The target is the putative DUF2513 protein from Rhodobacterales.

Target sequence: MAEMAMWGIDMRRDDELIRKYMFEMEDAPEWVVWFMPDEGDEEGEAKYYHLRLLADEGFLQETGPNGCNFRITNAGHDFIGMMRDEGLWKQMKIRASTVVPRYGLRLLFEVGNAIVRNRLAELGVPLD

Starting antibody Fv, numbered sequentially along each chain: VH: EVQLVESGGGLVQPGGSLRLSCAASGFTLDDYWMSWVRQAPGKGLEWVATISDSGSDKYYLDSVKGRFTISRDSSKNTLYLQMNSLRAEDTAVYYCAPEDPILGGYWGQGTLVTVSS VL: DIQMTQSPSSLSASVGDRVTITCKASQNIYKEVAWYQQKPGKAPKTLIYLASNLQTGVPSRFSGSGSGTDFTLTISSLQPEDFATYFCLQAYGTSDTFGQGTKVEIK

Computed backbone of the complex, before any changes:
């Protein structure tokens, strides 16, 4: 089966794990969080995989001489704000899937931005 | 082209169980959020359950939570609704359809479930 | 759950009439409303999505309007094929909710 990941359980990004880990990052007492999975820890390897995907798209920043230090970027905080609204989060995923069946994190975020902008326009808030 | 075909309906006694199937062709079920919607005879439409494209999110009508389970089998490109502890009020035609209204041309034709002693 | 109160529950009209159907949401749902048409023995089909967008293949005599809690479906000049039942749907929340439906009958 081609689903075997090199360091994880699943080759496919899990949006609910993305949401879970971003909430954990925001709720952490430190604003820079060190994380490196232990060898053979499948759950930890999956977490690191997702943190790296978030860093690839600029929602986290990975720093340090060997990496593994993560902080939430401003875009990451915007993304978290969307994720905490259950209805908005659901709509983002539905609409992203309708547009591109295998959407990436960047498209998901941009769909969220579009929904929020449309809501602002409907409330009469100037957008310029 | 795109087709959805529901099956598995029938007559069942209260407290019984049925599993509905929705076979998809012309598209990959796993790429889309999918839903079950029901309609009691002579009544309006009622949303029942939704499953996400990944399968990790499932949502249910309050009155069916704990009794109904939405699922799918990617290898058969088929959506399921497992209905347990059936009640008379569950009598309806059950449709499957994509969740997003933009895809609203792809409803199945429905399968009738009758719960009666 | 977000309730959708649809009115009227039925109406009688003649070909050529202007028909207006309304839905009221129990809370602000912005423009997260769709309108469906259903003919007897058939599955529903989408007419309008996001309150005002006309679905592909739907005649321009159909239009939708509204935002917030109050939404309207309008048929500007009723045609023989428009005698059907119409439903609104809110897709804002984690649960979807249909209005009760409006049956449009020939007078």
């Amino acid at each position: 089966m081609a689903e075997m990941a090199m360091w994880g359980i699943d080759m496919r990004r899990d949006d609910e794990l993305i949401r879970k880990y971003m909430f954990e990052m925001e709720d952490a007492p430190e604003w820079v969080v060190w994380f490196m999975p232990d060898e053979g820890d499948e759950e930890g390897e999956a977490k690191y995989y997702h943190l790296r995907l978030l860093a690839d798209e600029g929602f986290l920043q990975e720093t340090g001489p060997n990496g593994c230090n993560f902080r939430i970027t401003n875009a990451g905080h915007d993304f978290i704000g969307m994720m905490r609204d259950e209805g908005l989060w659901k709509q983002m995923k539905i609409r992203a899937s309708t547009v591109v069946p295998r959407y990436g994190l960047r498209l998901l975020f941009e769909v969220g931005n579009a929904i929020v902008r449309n809501r602002l326009a409907e409330l009469g808030v100037p957008l310029d | 082209e795109v087709q959805l075909v529901e099956s598995g309906g029938g007559l069942v006694q209260p407290g019984g169980s049925l599993r509905l199937s929705c076979a998809a062709s012309g598209f990959t079920l796993d790429d889309y959020w999918m839903s079950w919607v029901r309609q009691a005879p002579g009544k309006g439409l009622e949303w029942v359950a939704t499953i996400s494209d990944s399968g990790s999110d499932k949502y249910y009508l309050d009155s069916v939570k704990g009794r109904f389970t939405i699922s799918r089998d990617s290898s058969k490109n088929t959506l399921y609704l497992q209905m347990n502890s059936l009640r008379a009020e569950d009598t309806a035609v059950y449709y499957c359809a994509p969740e997003d209204p933009i895809l609203g041309g792809y409803w199945g034709q429905g399968t009738l479930v009758t719960v009666s002693s | 759950d977000i309730q959708m109160t649809q009115s009227p529950s039925s109406l009688s009209a003649s070909v050529g009439d202007r028909v207006t159907i309304t839905c009221k949401a129990s809370q602000n749902i912005y423009k997260e409303v769709a309108w469906y048409q259903q003919k007897p023995g058939k599955a529903p089909k989408t007419l309008i999505y996001l309150a005002s967008n006309l679905q592909t293949g739907v005649p321009s005599r159909f239009s939708g309007s509204g935002s917030g809690t109050d939404f309207t479906l309008t048929i500007s000049s009723l045609q023989p094929e428009d005698f059907a039942t119409y439903f609104c749907l809110q897709a804002y929340g984690t649960s979807d909710t249909f209005g009760q439906g409006t049956k449009v009958e020939i007078k």

Every outcome below was computed from a predicted structure's interface, and nothing was measured.

Round 1 changed heavy aspartate 31 to valine and heavy glutamate 99 to phenylalanine. Asp31, in CDR-H1, had rested against the target's Pro101, while Glu99, in CDR-H3, formed a salt bridge with its Lys90 and lay against its Ile94. The variant ranked far worse, and no reliable binding mode emerged. Losing the partner for Lys90 is a plausible cause, though either substitution could be responsible.

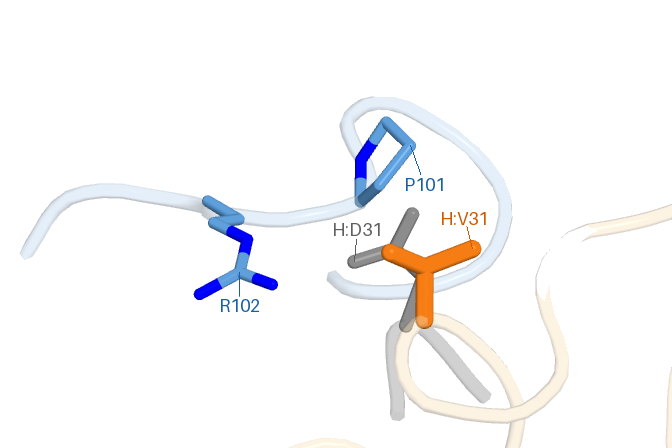
Heavy aspartate 31 to valine near target Pro101 and Arg102, with the old side chain gray, the new one orange and target residues blue. Each close-up shows one of several predicted models, with close polar atoms joined by dashes; the description keeps to bonds found in a majority of the models.

Round 2 took heavy serine 56 to glutamate and light tyrosine 92 to arginine. The serine had grazed target Asp14 and Glu16, and the tyrosine had leaned on target Arg119. The calculation strongly disfavored the pair and could not place the antibody with confidence. Each substitution brought a charge toward its own kind, so repulsion may have contributed.

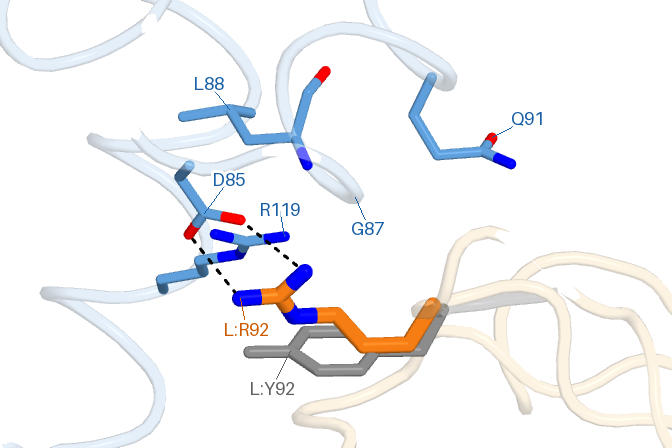
Light tyrosine 92 to arginine, with target Gly87, Gln91 and Arg119.

In round 3, heavy aspartate 57 became glutamate and light alanine 91 became threonine. Asp57, in CDR-H2, had paired with target Lys93 while lying against the like-charged Glu16, and Ala91 had made a backbone hydrogen bond to target Gln91. The modelled interface improved, making this the running best. Glu57 kept the same neighbors, Thr91 only brushed Gln91, and heavy Asp31 gained a salt bridge to target Arg102. The longer acid may have allowed a better seating, but the two effects cannot be separated.

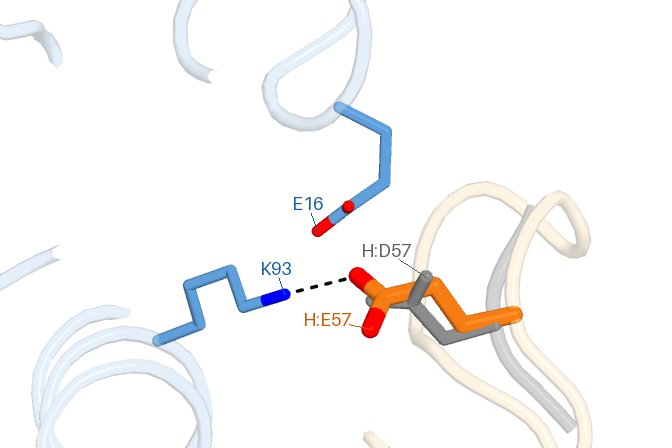
Heavy aspartate 57 to glutamate, with target Glu16 and Lys93.

Round 4 changed heavy aspartate 31 to leucine and heavy aspartate 100 to glycine. Asp31 had contacted target Pro101 and Arg102, while Asp100 had lain against target Ile94 and Thr98, hydrogen bonding to the latter. Binding was predicted to be weaker. Leucine still touched both neighbors but could not pair with the arginine's charge, and glycine hardly reached Ile94. The bridge from heavy Glu99 to target Lys90 also disappeared, so lost polar contacts probably outweighed a new contact between light Leu50 and target Arg95.

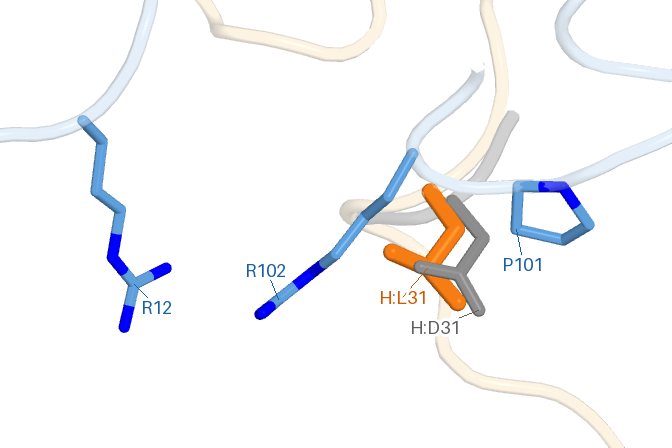
Heavy aspartate 31 to leucine, with target Arg12, Pro101 and Arg102.

Round 5 substituted heavy serine 56 to isoleucine and heavy leucine 103 to isoleucine. The old residues had only skimmed the target, Ser56 at Asp14 and Glu16, and Leu103 at Thr98. The ranking was essentially unchanged, and the running best stayed. Ile56 settled against Asp14 and Ile103 against Thr98, but nonpolar contact with these polar residues apparently added little.

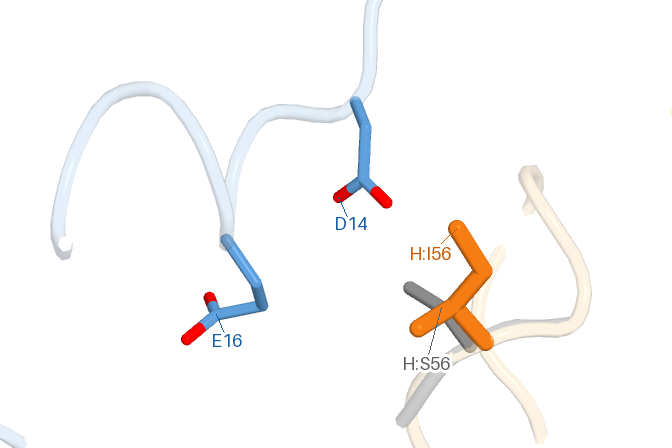
Heavy serine 56 to isoleucine, with target Asp14 and Glu16.

Round 6 turned heavy aspartate 100 to tyrosine and heavy leucine 103 to threonine. Both had met target Thr98, the aspartate through a hydrogen bond and the leucine only lightly. The modelled interface deteriorated sharply. Tyr100 lay against target Ile94 and Thr98 without the hydrogen bond, and Thr103 made no lasting contact. An aromatic ring seemingly could not make up for those losses.

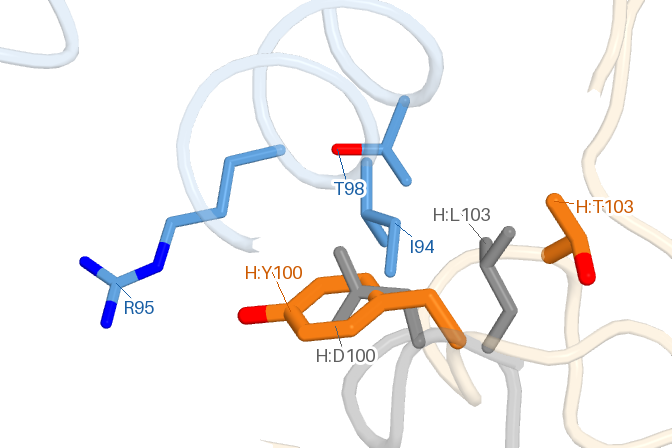
Heavy aspartate 100 to tyrosine and leucine 103 to threonine, with target Ile94, Arg95 and Thr98.

Round 7 changed light tyrosine 30 to glutamine and light glycine 93 to glutamate. Tyr30, in CDR-L1, had rested on target Arg119 and Leu123, while Gly93 had slight contact with target Lys90. This design ranked far worse, with no dependable placement. Glutamine lacks a broad face to cover leucine and arginine, and replacing glycine may also have strained CDR-L3.

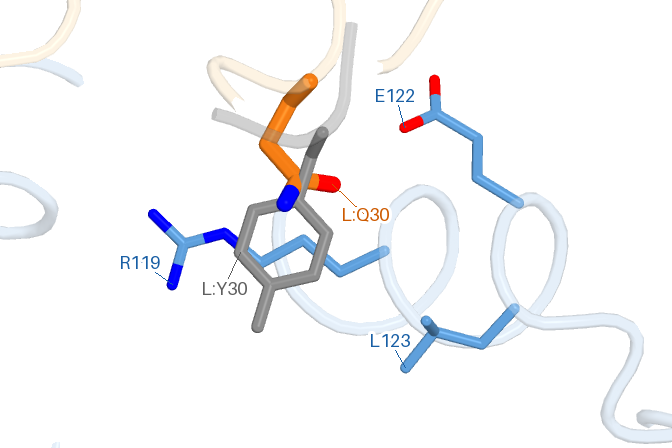
Light tyrosine 30 to glutamine, with target Arg119, Glu122 and Leu123.

Round 8 combined heavy tyrosine 59 to glycine with light glutamate 32 to proline. The tyrosine had lain along target Lys90 and the glutamate against target Gln91. The result was heavily disfavored by the calculation, and the binding mode was uncertain. Glycine removes a whole ring and proline restricts the backbone, so either might have unsettled its loop.

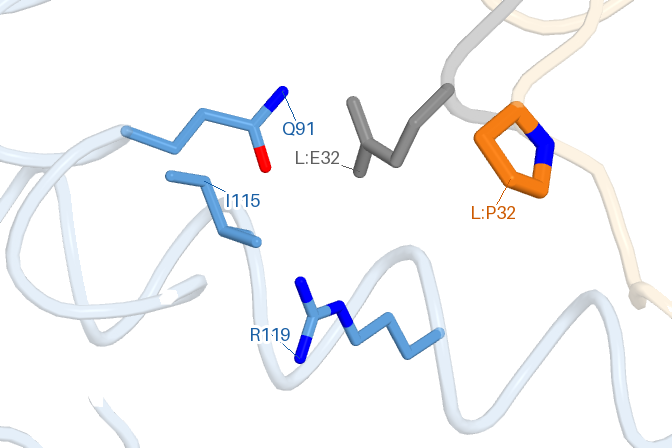
Light glutamate 32 to proline, overlaid on the earlier design's pose, with target Gln91, Ile115 and Arg119.

Round 9 took light tyrosine 30 to isoleucine and light tyrosine 92 to asparagine. Both rings had contacted target Arg119, and Tyr30 also met Leu123. Predicted binding was much weaker, with no trustworthy pose. Removing both rings probably left too little surface against this helix, even with a hydrophobic residue at light 30.

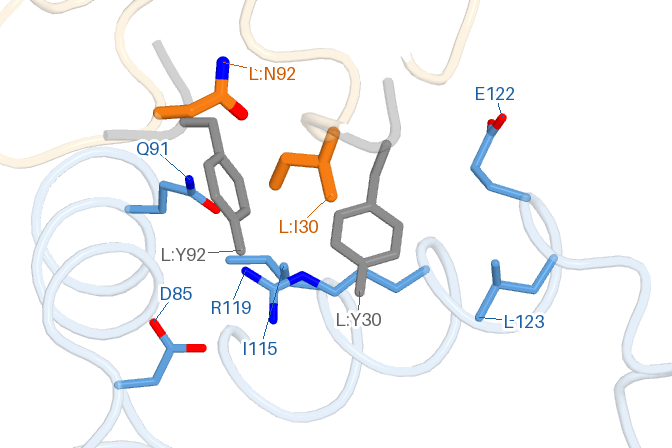
Light tyrosine 30 to isoleucine and tyrosine 92 to asparagine, with target Gln91, Arg119 and Leu123.

In round 10, the substitutions were heavy aspartate 100 to phenylalanine and heavy isoleucine 102 to tyrosine. Asp100 had contacted target Ile94 and bonded to Thr98, which Ile102 merely brushed. The variant ranked worse. Phe100 only grazed Thr98, and Tyr102 only grazed target Arg95. Heavy Asp31 lost target Arg102, light Tyr92 lost Arg119 and light Thr94 lost its bond to Lys90, suggesting that the bulkier loop shifted the antibody.

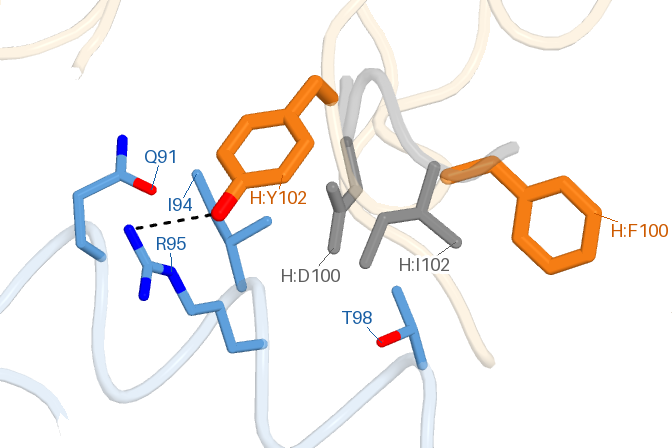
Heavy aspartate 100 to phenylalanine and isoleucine 102 to tyrosine, with target Ile94, Arg95 and Thr98.

Round 11 paired heavy aspartate 31 to leucine with light glutamate 32 to tyrosine. The aspartate had met target Pro101 and Arg102, and the glutamate target Gln91. The modelled interface deteriorated. The replacements kept those neighbors, but the Arg102 salt bridge was gone, as was the backbone hydrogen bond from light Thr94 to target Lys90. Together with round 4, this suggested that heavy 31 needs its charge, although leucine was never tried alone.

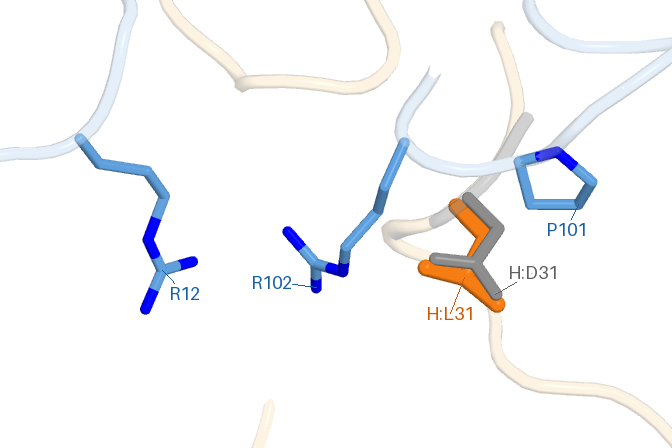
Heavy aspartate 31 to leucine beside target Arg12, Pro101 and Arg102.

Round 12 changed heavy glutamate 99 to proline and light threonine 94 to serine. Both had held target Lys90, by a salt bridge and a backbone hydrogen bond respectively, and Thr94 also touched target Glu86. The calculation strongly disfavored this variant. Pro99 had no steady contact, Ser94 scarcely reached Lys90, and heavy Asp31 lost target Arg102. Releasing Lys90 from both chains likely loosened the wider interface.

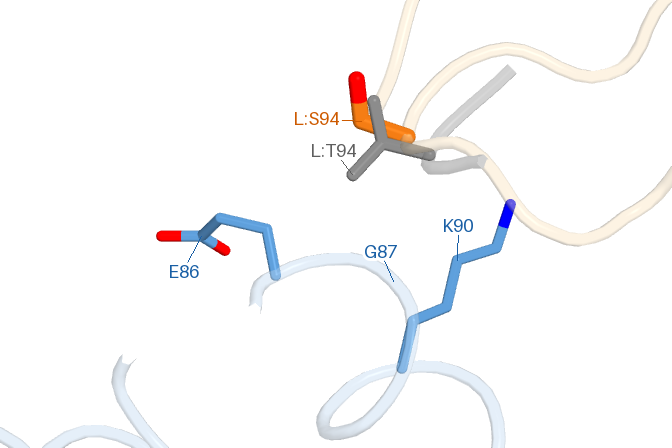
Light threonine 94 to serine, with target Glu86, Gly87 and Lys90.

Round 13 substituted heavy aspartate 100 to glutamine and light tyrosine 30 to arginine. Asp100 had engaged target Ile94 and Thr98, and Tyr30 target Arg119 and Leu123. The design ranked far worse and could not be reliably positioned. Arginine may have been repelled by Arg119, while the longer glutamine may have missed the bond to Thr98.

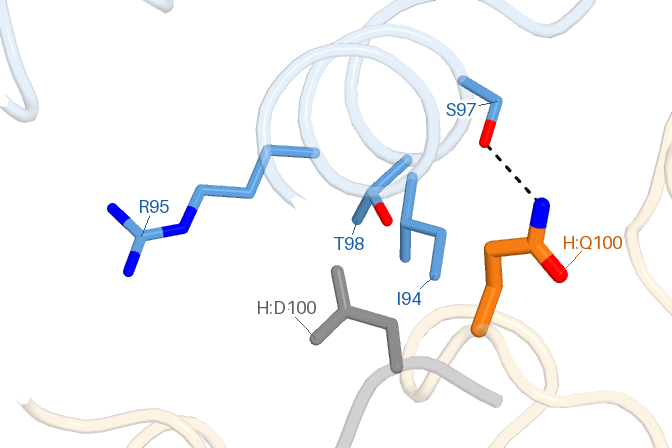
Heavy aspartate 100 to glutamine, with target Ile94, Arg95, Ser97 and Thr98.

Round 14 changed heavy isoleucine 102 to threonine and light tyrosine 92 to threonine. Ile102 had skimmed target Thr98, and Tyr92 had leaned on target Arg119. Predicted binding stayed about level, leaving the running best in place. Both threonines made only faint contact. Light Gly68 gained a backbone hydrogen bond to target Glu122, while light Lys31 and Glu32 lost packing. A ring at light 92 therefore seemed dispensable, at least with light Tyr30 present.

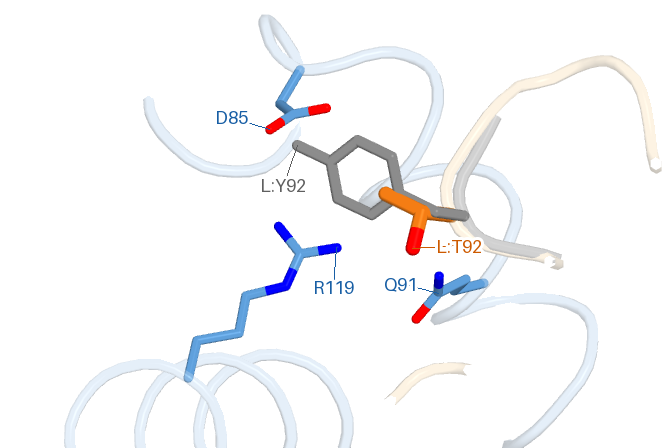
Light tyrosine 92 to threonine, with target Asp85, Gln91 and Arg119.

Round 15 took heavy tryptophan 33 to tyrosine and heavy serine 54 to glycine. Trp33 had covered target Lys90, Lys93 and Ile94, and Ser54 had just reached target Arg12. The pair was favored by the calculation and became the running best. Both replacements kept those contacts. Heavy Tyr32 now met target Ser97, heavy Glu57 moved clear of target Glu16, and heavy Asp53 gained a salt bridge to Lys93, though it also neared the like-charged Asp15. The smaller residues may have let both loops settle more comfortably.

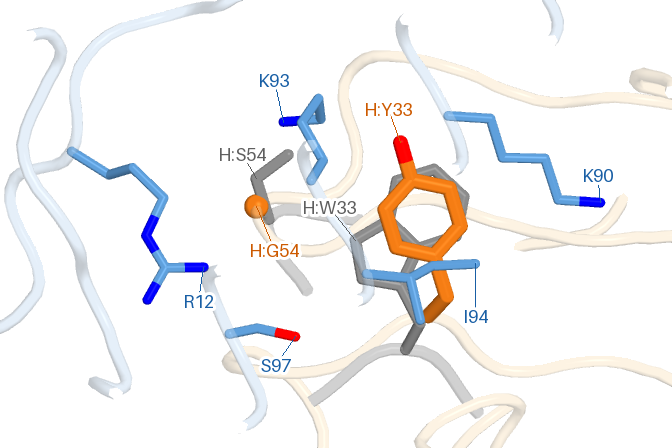
Heavy tryptophan 33 to tyrosine and serine 54 to glycine, with target Arg12, Lys90, Lys93, Ile94 and Ser97.

Round 16 changed heavy proline 101 to tyrosine and light tyrosine 30 to phenylalanine. The proline had brushed target Ile94 and Thr98, and the tyrosine now lay on target Arg119, Glu122 and Leu123. This variant was predicted to bind more tightly and became the running best. Phe30 preserved the ring's contacts. Tyr101 spread over target Ile94, Arg95 and Thr98, with a hydrogen bond to Arg95 and a backbone hydrogen bond to Thr98. Those additions are the likelier explanation, though neither substitution was tested alone.

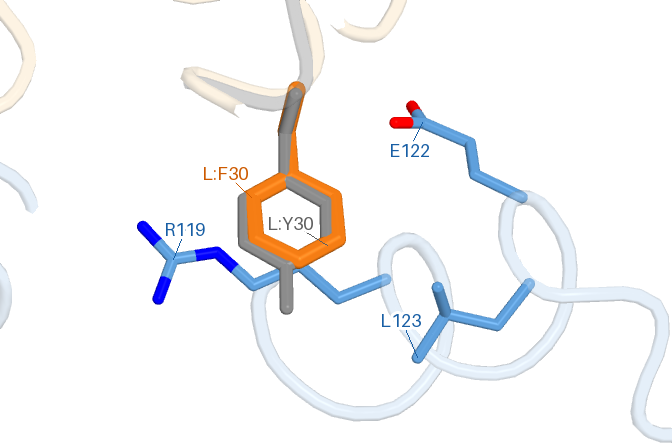
Light tyrosine 30 to phenylalanine, with target Arg119, Glu122 and Leu123.

That design was the best overall, ranking far better than the start with a confidently predicted interface. It carried the substitutions from rounds 3, 15 and 16.

Final sequence: VH: EVQLVESGGGLVQPGGSLRLSCAASGFTLDDYYMSWVRQAPGKGLEWVATISDGGSEKYYLDSVKGRFTISRDSSKNTLYLQMNSLRAEDTAVYYCAPEDYILGGYWGQGTLVTVSS VL: DIQMTQSPSSLSASVGDRVTITCKASQNIFKEVAWYQQKPGKAPKTLIYLASNLQTGVPSRFSGSGSGTDFTLTISSLQPEDFATYFCLQTYGTSDTFGQGTKVEIK

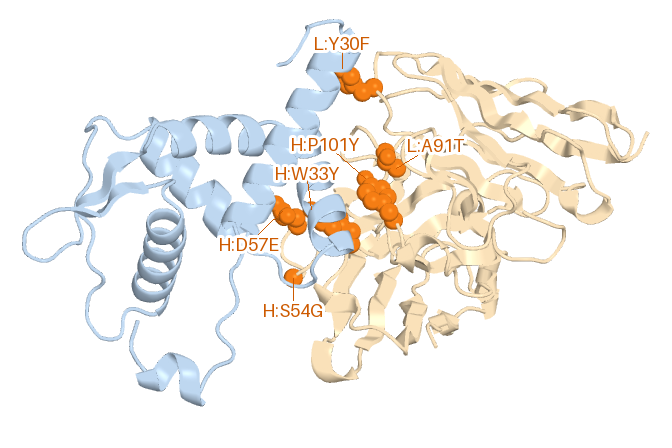
The final complex, with the target pale blue, the antibody pale orange and side chains that differ from the start as orange spheres.

For this target, the predictions favor acids facing its basic residues: heavy Asp30 and Asp31 at Arg12, heavy Asp31 at Arg102, heavy Asp53 and Glu57 at Lys93, heavy Glu99 and light Asp96 at Lys90, and light Glu32 at Arg95. They favor rings lying along its helices, with tyrosines at heavy 33 and 101 over the stretch from Lys90 to Thr98, and tyrosine or phenylalanine at light 30 over Arg119 and Leu123.

Although substitutions always came in pairs, every variant that replaced the acid at heavy 31, 99 or 100, or removed the ring at light 30, was disfavored. The predictions argue against such changes, and against arginine near target Arg119.